The target is a response regulator receiver domain-containing protein from Friedmanniella.

Target sequence: MIRVLVADDHPFVRAGVAELLKSAEGVELVGQCADGAEVVQVADALEPDVIVMDVDTPVQSGFEATRQLMSRHPDLRVIILSVSVVTGGGPAMAARAGAVGYILKGQPAHLLEAVRAVAAGGTAWPPTFTPPTNEAEPGR

Starting nanobody, numbered sequentially along the chain: QVQLQESGGGLVQAGGSLRLSCAVSGITVSTAQMYWYRQAPGKQRELVAIIETSGRTAYADSAKGRFTISRDNTKNTVYLQMDNLKPEDTAVYYCNAQDIADFYWGQGTQVTVSS

This is the structural model for those sequences.
């Protein structure tokens, strides 16, 4: 059972994500947050497997919240939700914060696939983004 | 219409106990994530306890071992049992229900712990 926490202040996005996860086998929505400041406290208590994090949460950004979460829980898997990947800065900032995925809000059907992939130890990046790896690139 | 009504707060001496209740209408407590938060004057609101839809409970470090969250599905009510109270537990305590799309808050109940 993959335990998922969702952090997004947008009710439409939360409702869409929650409905998707509620119908999925092997996945459980264990909590929701609207505020980036609260997500750290809630994650500490719930110990989710995966956090789906909106980049634009109130009080602090989803990138900053991710950075704090990773400093406390290095094994936590964070997927950033965003409205656009047109600029390469968004996925790069997510990776630097310690996230393992970056998904568009307008494509919630891809989110379930991403949750399963990152829970299994993989990543969920846009096709146009190449994240850093643990192993040094051999000439690449 | 969703409504949450906290009760059970009051003045208590350090080392004492209180039980807070959150009576819920408009949604079913077993299908929502239910939370207790608290806010002391001049401080940010902080998490106290969670009961997940599965019935699994979780606690902030400040509450572990002293507080117990529970629910009674037949009364549609969530409880916070607070034991061994300390002056630093003085705060307004809020019940929070998180349904699939919405967050709902009660009005709060004051807990004051005298030394």
């Amino acid at each position: 059972m993959i335990r998922v926490l969702v952090a997004d202040d947008h009710p439409f996005v939360r409702a869409g994500v929650a409905e998707l996860l509620k119908s999925a086998e092997g996945v459980e929505l264990v909590g929701q947050c609207a505020d980036g400041a609260e997500v750290v406290q809630v994650a500490d208590a719930l110990e989710p497997d995966v956090i789906v994090m909106d980049v634009d949460t109130p009080v602090q950004s989803g990138f900053e919240a991710t950075r704090q979460l990773m400093s406390r829980h290095p094994d936590l898997r964070v997927i950033i939700l965003s409205v656009s990947v047109v600029t390469g800065g968004g996925p790069a900032m997510a990776a630097r914060a310690g996230a393992v995925g970056y998904i568009l809000k307008g494509q919630p059907a891809h989110l379930l696939e991403a949750v399963r992939a990152v829970a299994a130890g993989g990543t969920a990046w846009p096709p146009t983004f190449t994240p850093p790896t643990n192993e040094a690139e051999p000439g690449r | 219409q969703v409504q949450l009504q906290e009760s059970g707060g009051g003045l208590v001496q350090a080392g004492g106990s209180l039980r807070l209740s959150c009576a819920v209408s408009g949604i079913t407590v077993s299908t929502a994530q239910m939370y207790w938060y608290r806010q002391a004057p001049g401080k940010q609101r902080e998490l106290v306890a969670i009961i997940e839809t599965s019935g699994r409970t979780a606690y902030a470090d400040s509450a572990k071992g002293r507080f117990t969250i529970s629910r009674d599905n037949t009364k549609n009510t969530v409880y916070l049992q607070m034991d061994n109270l300390k002056p630093e537990d003085t705060a307004v305590y809020y019940c929070n229900a998180q349904d699939i799309a919405d967050f709902y808050w009660g009005q709060g109940t004051q807990v004051t712990v005298s030394s």

All structures and binding outcomes described here come from a structure prediction model, and none has been measured experimentally.

The first round introduces p.Gln98Asn into the binder's CDR3, and its predicted binding is stronger than that of the starting design. Both side chains lie against target Gln32 and hydrogen-bond to its backbone, so the amide keeps its role despite being one methylene shorter. The new contact arises in CDR1, where binder Gln33 gains a hydrogen bond to the same target residue. The shorter amide may leave room for both loops to engage Gln32. This variant becomes the parent.

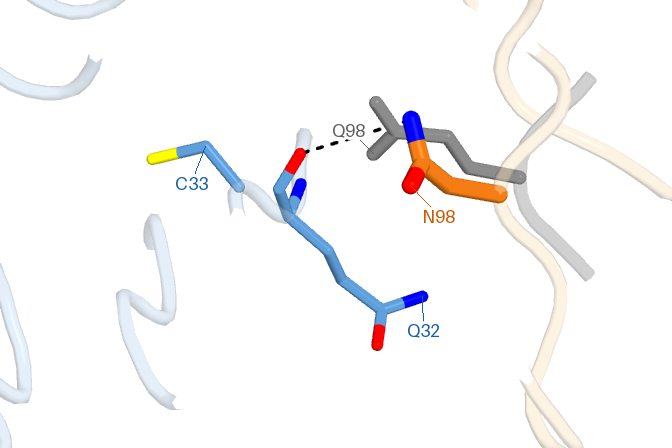
The p.Gln98Asn mutation beside target Gln32 and Cys33, with the old side chain in gray, the new one in orange and target residues in blue. The close-ups each come from a single predicted structure, whose polar contacts are dashed; the discussion ignores those that don't recur across predictions.

With p.Ser54Asn/p.Asn98Gln, the binder is expected to hold the target far less avidly than the parent does. Binder Ser54, in CDR2, only grazes target Glu28, while Asn98 bonds to the backbone of target Gln32. The variant cannot be placed reliably on the target, so its contacts are unknown. Since Gln98 merely restores the starting residue, the larger side chain at position 54 may add to the cost of that reversion. Neither mutation is kept.

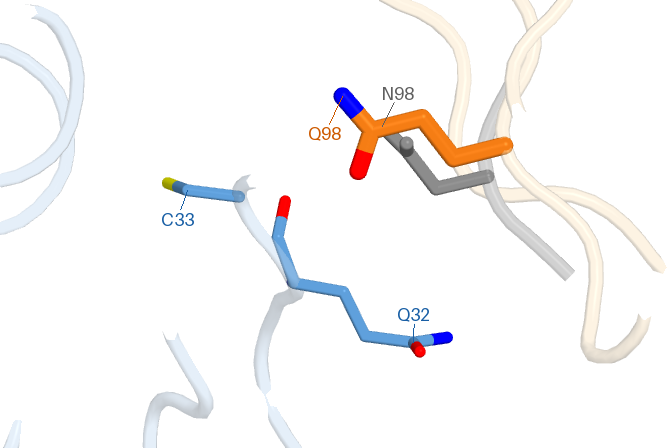
The p.Asn98Gln mutation, shown with target Gln32 and Cys33.

In the next round, p.Gln33Ile/p.Tyr59Leu leaves predicted binding essentially unchanged. In CDR1, Ile33 preserves the glutamine's contact with target Val30 and Gly31, but its hydrocarbon side chain cannot make the hydrogen bond to Gln32. Binder position 59, in CDR2, just brushes target Ala45 as either tyrosine or leucine, and binder Tyr35 loses contact with target Val42. These losses carry no evident net cost, and the parent stands.

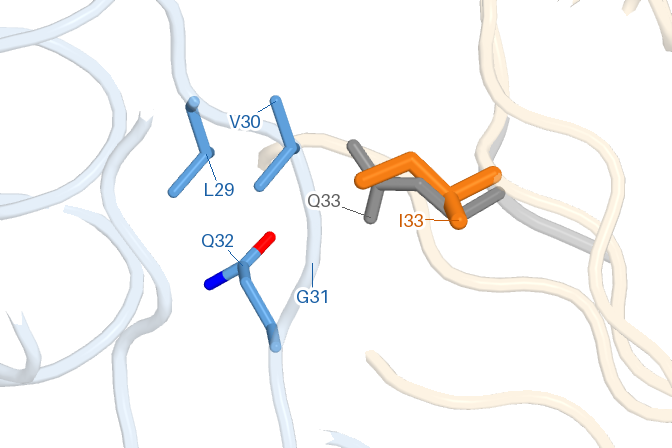
The p.Gln33Ile mutation next to target Leu29, Val30, Gly31 and Gln32.

The binder carrying p.Phe103Ile matches the parent in predicted affinity. At this CDR3 position, phenylalanine rests against target Arg14, Gln32, Cys33 and Ala34, and isoleucine reaches all but Ala34. A branched aliphatic group thus appears to cover this patch about as well as an aromatic ring. The mutation is not adopted in this round.

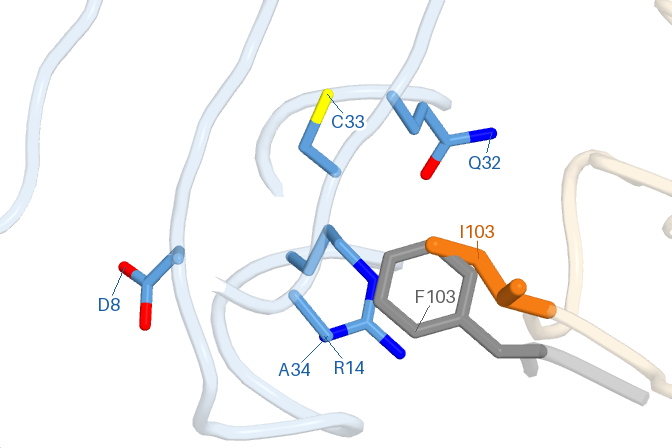
The p.Phe103Ile mutation among target Asp8, Arg14, Gln32, Cys33 and Ala34.

Set against the parent, p.Tyr35Asn/p.Glu52Tyr gives far weaker predicted binding. Binder Tyr35, in CDR1, hydrogen-bonds to the backbone of target Gln32 and touches Val42. Binder Glu52, in CDR2, forms a salt bridge with target Arg3 and lies against Val30 and Leu46. No dependable complex emerges for the variant. Asparagine is probably too short to stand in for the tyrosine, and a tyrosine at position 52 removes the charge while adding bulk. Either could be responsible, and both are discarded.

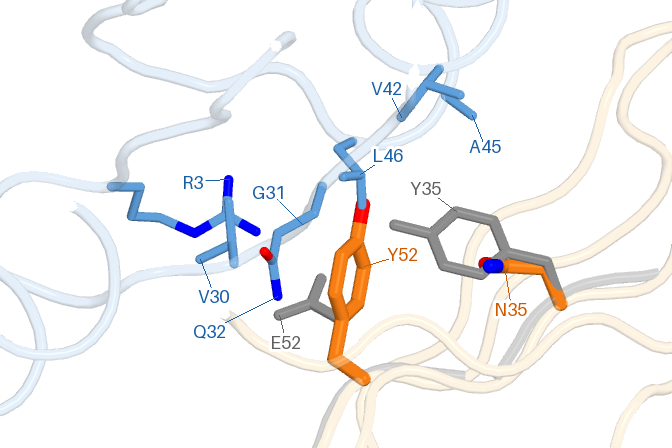
The p.Tyr35Asn/p.Glu52Tyr variant laid onto the parent's pose, with target Arg3, Val30, Gln32, Val42 and Leu46 among the residues drawn.

With p.Ile100Val/p.Phe103Ile, both in CDR3, the model suggests that the binder may well grip the target more avidly. Binder Ile100 contacts Ala15 and Lys22 on a target helix, whereas the smaller valine meets Glu19. Ile103 retains target Arg14, Cys33 and Ala34 but not Gln32. Elsewhere, binder Arg56 comes to rest against target Arg3, and binder Gln33 gives up its hydrogen bond to target Gln32. Because p.Phe103Ile alone is neutral on this parent, the gain probably requires the valine, alone or in combination, and may reflect an easier fit of the loop against the helix. Both mutations pass into the new parent.

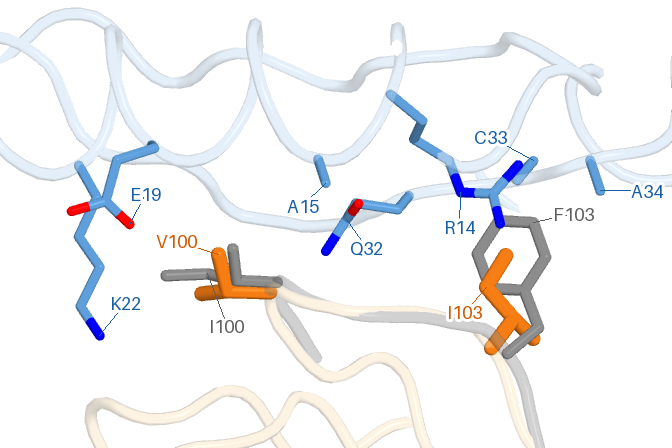
The p.Ile100Val/p.Phe103Ile mutations, with target residues including Arg14, Ala15, Glu19, Lys22, Cys33 and Ala34.

The single mutation p.Glu52Gly greatly weakens predicted binding, and the model finds no convincing placement for the variant. Glycine offers neither a carboxylate for target Arg3 nor a side chain to cover Val30 and Leu46, and it may also loosen CDR2. The glutamate therefore seems valuable even though it sits near the like charge of target Glu28, a reading consistent with the earlier variant containing Tyr52. The parent keeps Glu52.

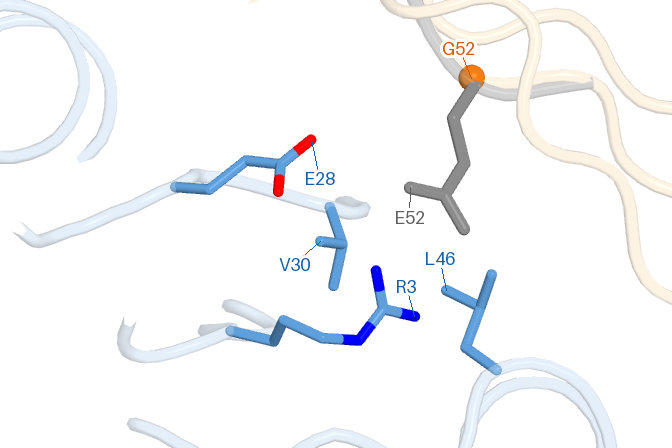
The p.Glu52Gly variant laid onto the parent's pose, beside target Arg3, Glu28, Val30 and Leu46.

The binder with p.Thr31Asp/p.Gln33Ile is predicted to underperform the parent. In CDR1, Thr31 has no consistent contact, and the aspartate only skims target Lys22, without forming a salt bridge. In this parent, binder Gln33 hydrogen-bonds to the backbone of target Leu29. Isoleucine forfeits that bond while staying against Val30 and Gly31, and binder Arg56 loses its contact with target Arg3. The pair is set aside, with the contribution of each mutation unresolved.

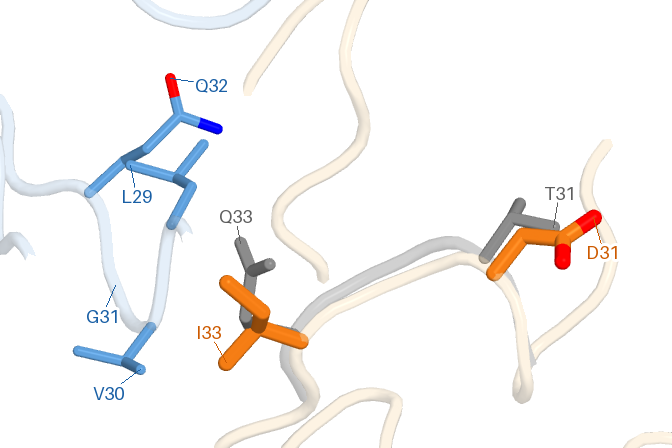
The p.Thr31Asp/p.Gln33Ile mutations, shown with target Leu29, Val30, Gly31 and Gln32.

For p.Thr28Ser/p.Gln33Ile, predicted binding is weaker than the parent's. Binder position 28, in CDR1, makes no lasting contact as threonine or serine. Ile33 again keeps target Val30 and Gly31 and gives up the bond to Leu29. The mutation shared with the preceding round is the likelier cause, and the parent is retained.

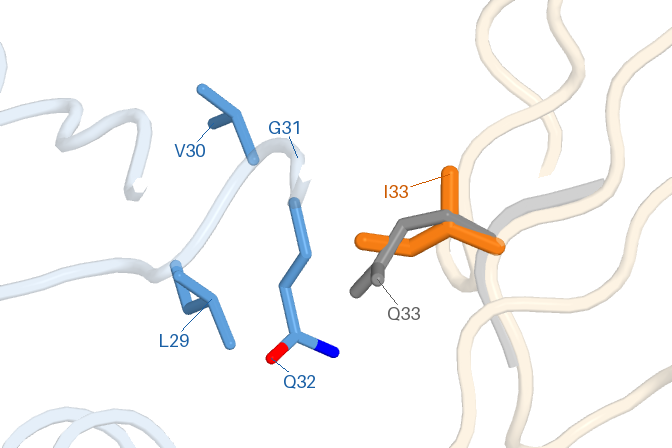
The p.Gln33Ile mutation against the target segment from Leu29 to Gln32.

With p.Gln33Ile alone, the binder is expected to engage the target less avidly. The hydrogen bond to target Leu29 disappears, as do the contacts of binder Arg56 with target Arg3 and of binder Ala58 with target Leu46. This mutation is thus sufficient to account for the two preceding results. On this parent, nonpolar contact with Val30 and Gly31 apparently does not make up for the missing amide, although the loss was tolerated in the third round, in a different sequence context. The parent is unchanged.

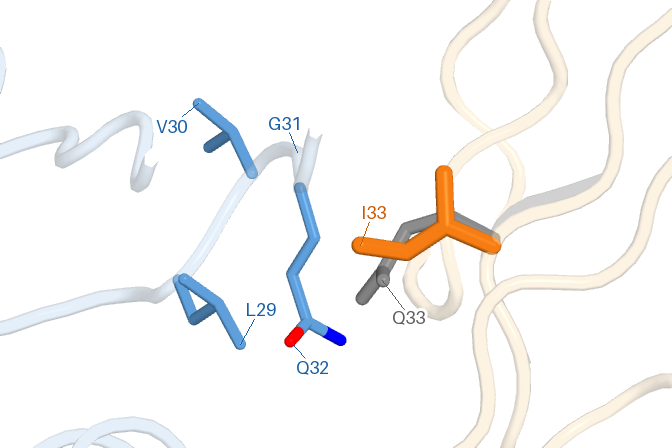
The p.Gln33Ile mutation, drawn with target Leu29, Val30, Gly31 and Gln32.

The combination p.Ala32Tyr/p.Gln33Ile greatly strengthens predicted binding. Binder position 32, in CDR1, has no stable target contact as either alanine or tyrosine, and Ile33 behaves as before, touching target Val30 and Gly31 without the bond to Leu29. The changes appear mainly in CDR3. Binder Asn98 exchanges its hydrogen bond to the backbone of target Gln32 for another bond to that residue. Binder Asp99 loses a backbone-mediated bond to Gln32 and gains a salt bridge with target Lys22, while binder Val100 reaches Val6 on a target strand. Binder Tyr35 loses contact with target Val42.

Since p.Gln33Ile alone is unfavorable on this parent, the tyrosine makes the difference, although it is not tested without the isoleucine. Direct contacts do not explain its effect, and one possibility is that the ring supports a different arrangement of CDR3. The variant becomes the parent.

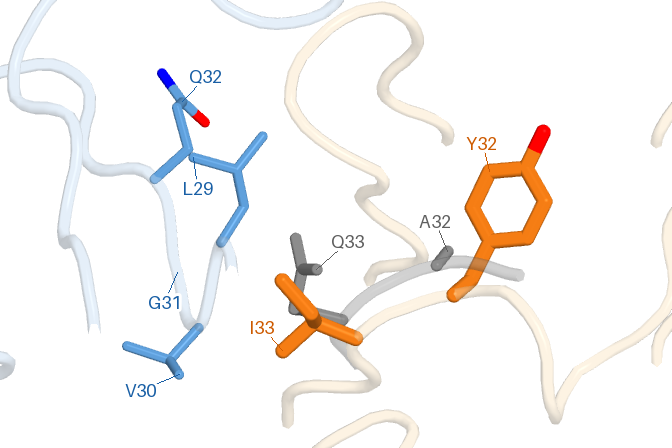
The p.Ala32Tyr/p.Gln33Ile mutations near target Leu29, Val30, Gly31 and Gln32.

The binder with p.Ile50Ala/p.Ala101Tyr falls far short of the parent in predicted affinity. In CDR2, Ile50 makes a hydrophobic contact with target Leu46, and in CDR3, Ala101 hydrogen-bonds through its backbone to target Arg14. The variant yields no trustworthy structure of the complex. Alanine at position 50 may no longer reach the leucine, and tyrosine at position 101 may crowd the helix bearing Arg14, but the two effects cannot be separated. Neither mutation is carried forward.

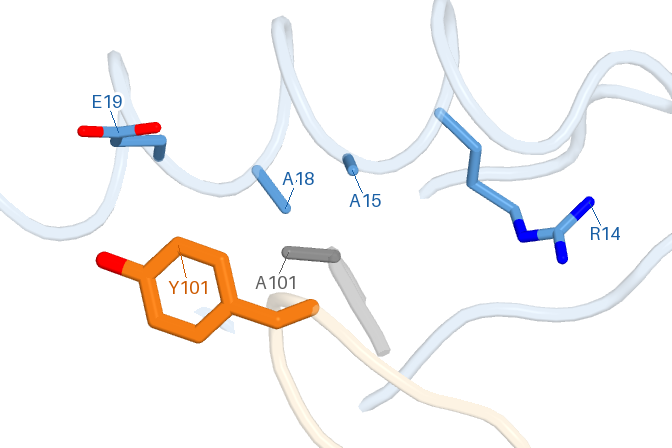
The p.Ala101Tyr mutation beside target Arg14, Ala15, Ala18 and Glu19.

Relative to the parent, p.Asn98Asp is predicted to bind far more weakly, with no well-defined binding mode. Aspartate is almost the same shape as the asparagine that hydrogen-bonds to target Gln32, but it is charged and its side chain cannot donate a hydrogen bond. Together with the glutamine results, this suggests that the site prefers a short, neutral amide. Asn98 stays.

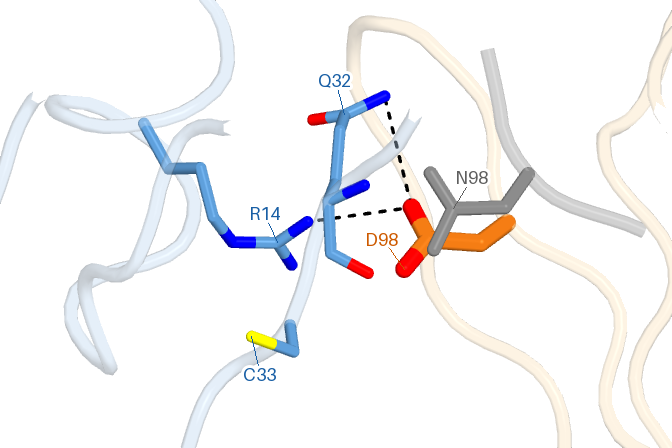
The p.Asn98Asp mutation, shown with target Arg14, Gln32 and Cys33.

With p.Arg56Tyr/p.Asn98Ala, the binder is expected to bind far less avidly, and its position on the target is uncertain. In CDR2, Arg56 lies against target Arg3 despite their like charges. Tyrosine would remove that repulsion, but any benefit is hidden here, since alanine at position 98 also removes the side chain that bonds to target Gln32. The sensitivity of position 98 makes the alanine a plausible cause without clearing the tyrosine. The parent remains in place.

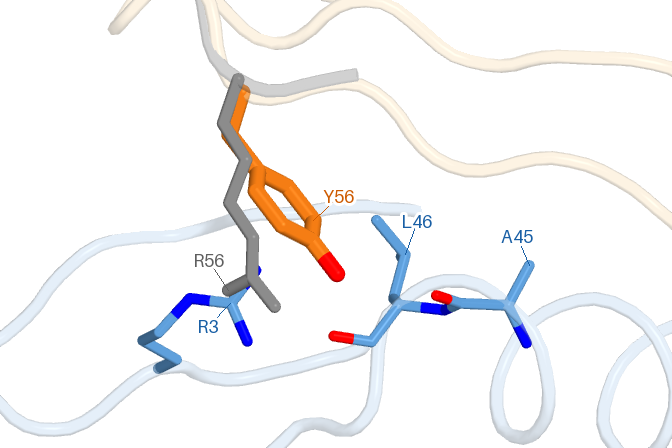
The p.Arg56Tyr mutation, with the variant laid onto the parent's pose near target Arg3, Ala45 and Leu46.

The mutation p.Ala101Phe sharply weakens predicted binding and leaves the model without a credible complex. The parent's alanine bonds to target Arg14 through its backbone, which phenylalanine could in principle also do. The likelier difficulty is size, as a ring may keep the loop from approaching the helix closely. This would also fit the earlier variant containing Tyr101. The mutation is rejected.

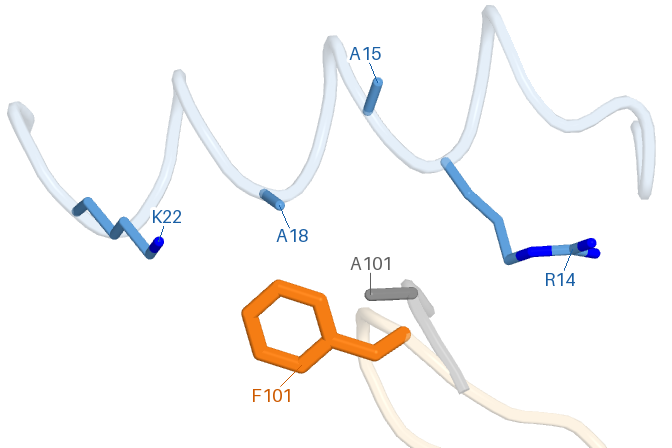
The p.Ala101Phe mutation next to target Arg14, Ala15, Ala18 and Lys22.

The best design overall is that of the eleventh round, p.Ala32Tyr/p.Gln33Ile/p.Gln98Asn/p.Ile100Val/p.Phe103Ile. Its interface is modelled with confidence, and its predicted binding is far stronger than that of the starting nanobody.

Final sequence: QVQLQESGGGLVQAGGSLRLSCAVSGITVSTYIMYWYRQAPGKQRELVAIIETSGRTAYADSAKGRFTISRDNTKNTVYLQMDNLKPEDTAVYYCNANDVADIYWGQGTQVTVSS

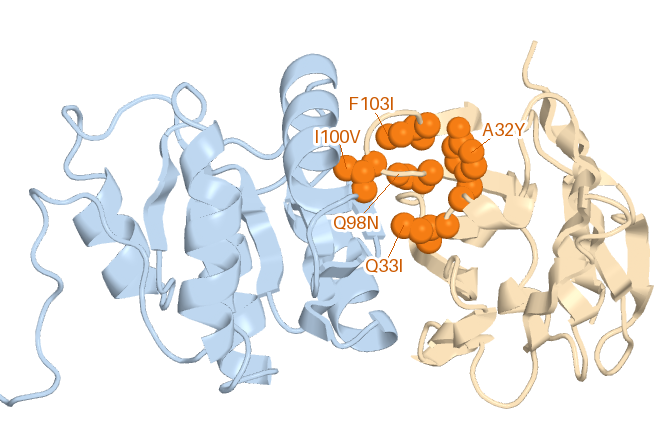
The whole final complex, with the target in pale blue, the binder in pale orange and the side chains that differ from the start as orange spheres.

The predictions favor a binder with compact side chains in CDR3. They support a short, neutral amide at position 98 for target Gln32, a valine at 100 among target Val6, Arg14, Ala18 and Leu29, and a small residue at 101, whose backbone bonds to Arg14. Position 103 accepts either isoleucine or phenylalanine. In CDR2, they favor an acidic residue at 52, which pairs with target Arg3 and covers Val30 and Leu46. In CDR1, they favor Tyr32 together with Ile33, which lies over target Val30 and Gly31.

Other modelled contacts appear worth preserving, although none is tested in isolation. Binder Asp99 and framework Arg45 form salt bridges with target Lys22 and Glu38, respectively, and binder Tyr35 bonds to the backbone of target Gln32. Nonpolar binder residues Leu47, Ile50 and Ala58 together cover the target helix bearing Gln41, Val42, Ala45 and Leu46. The predictions argue against stripping the side chain from position 52, placing a negative charge at 98 or an aromatic ring at 101, and introducing Ile33 without Tyr32.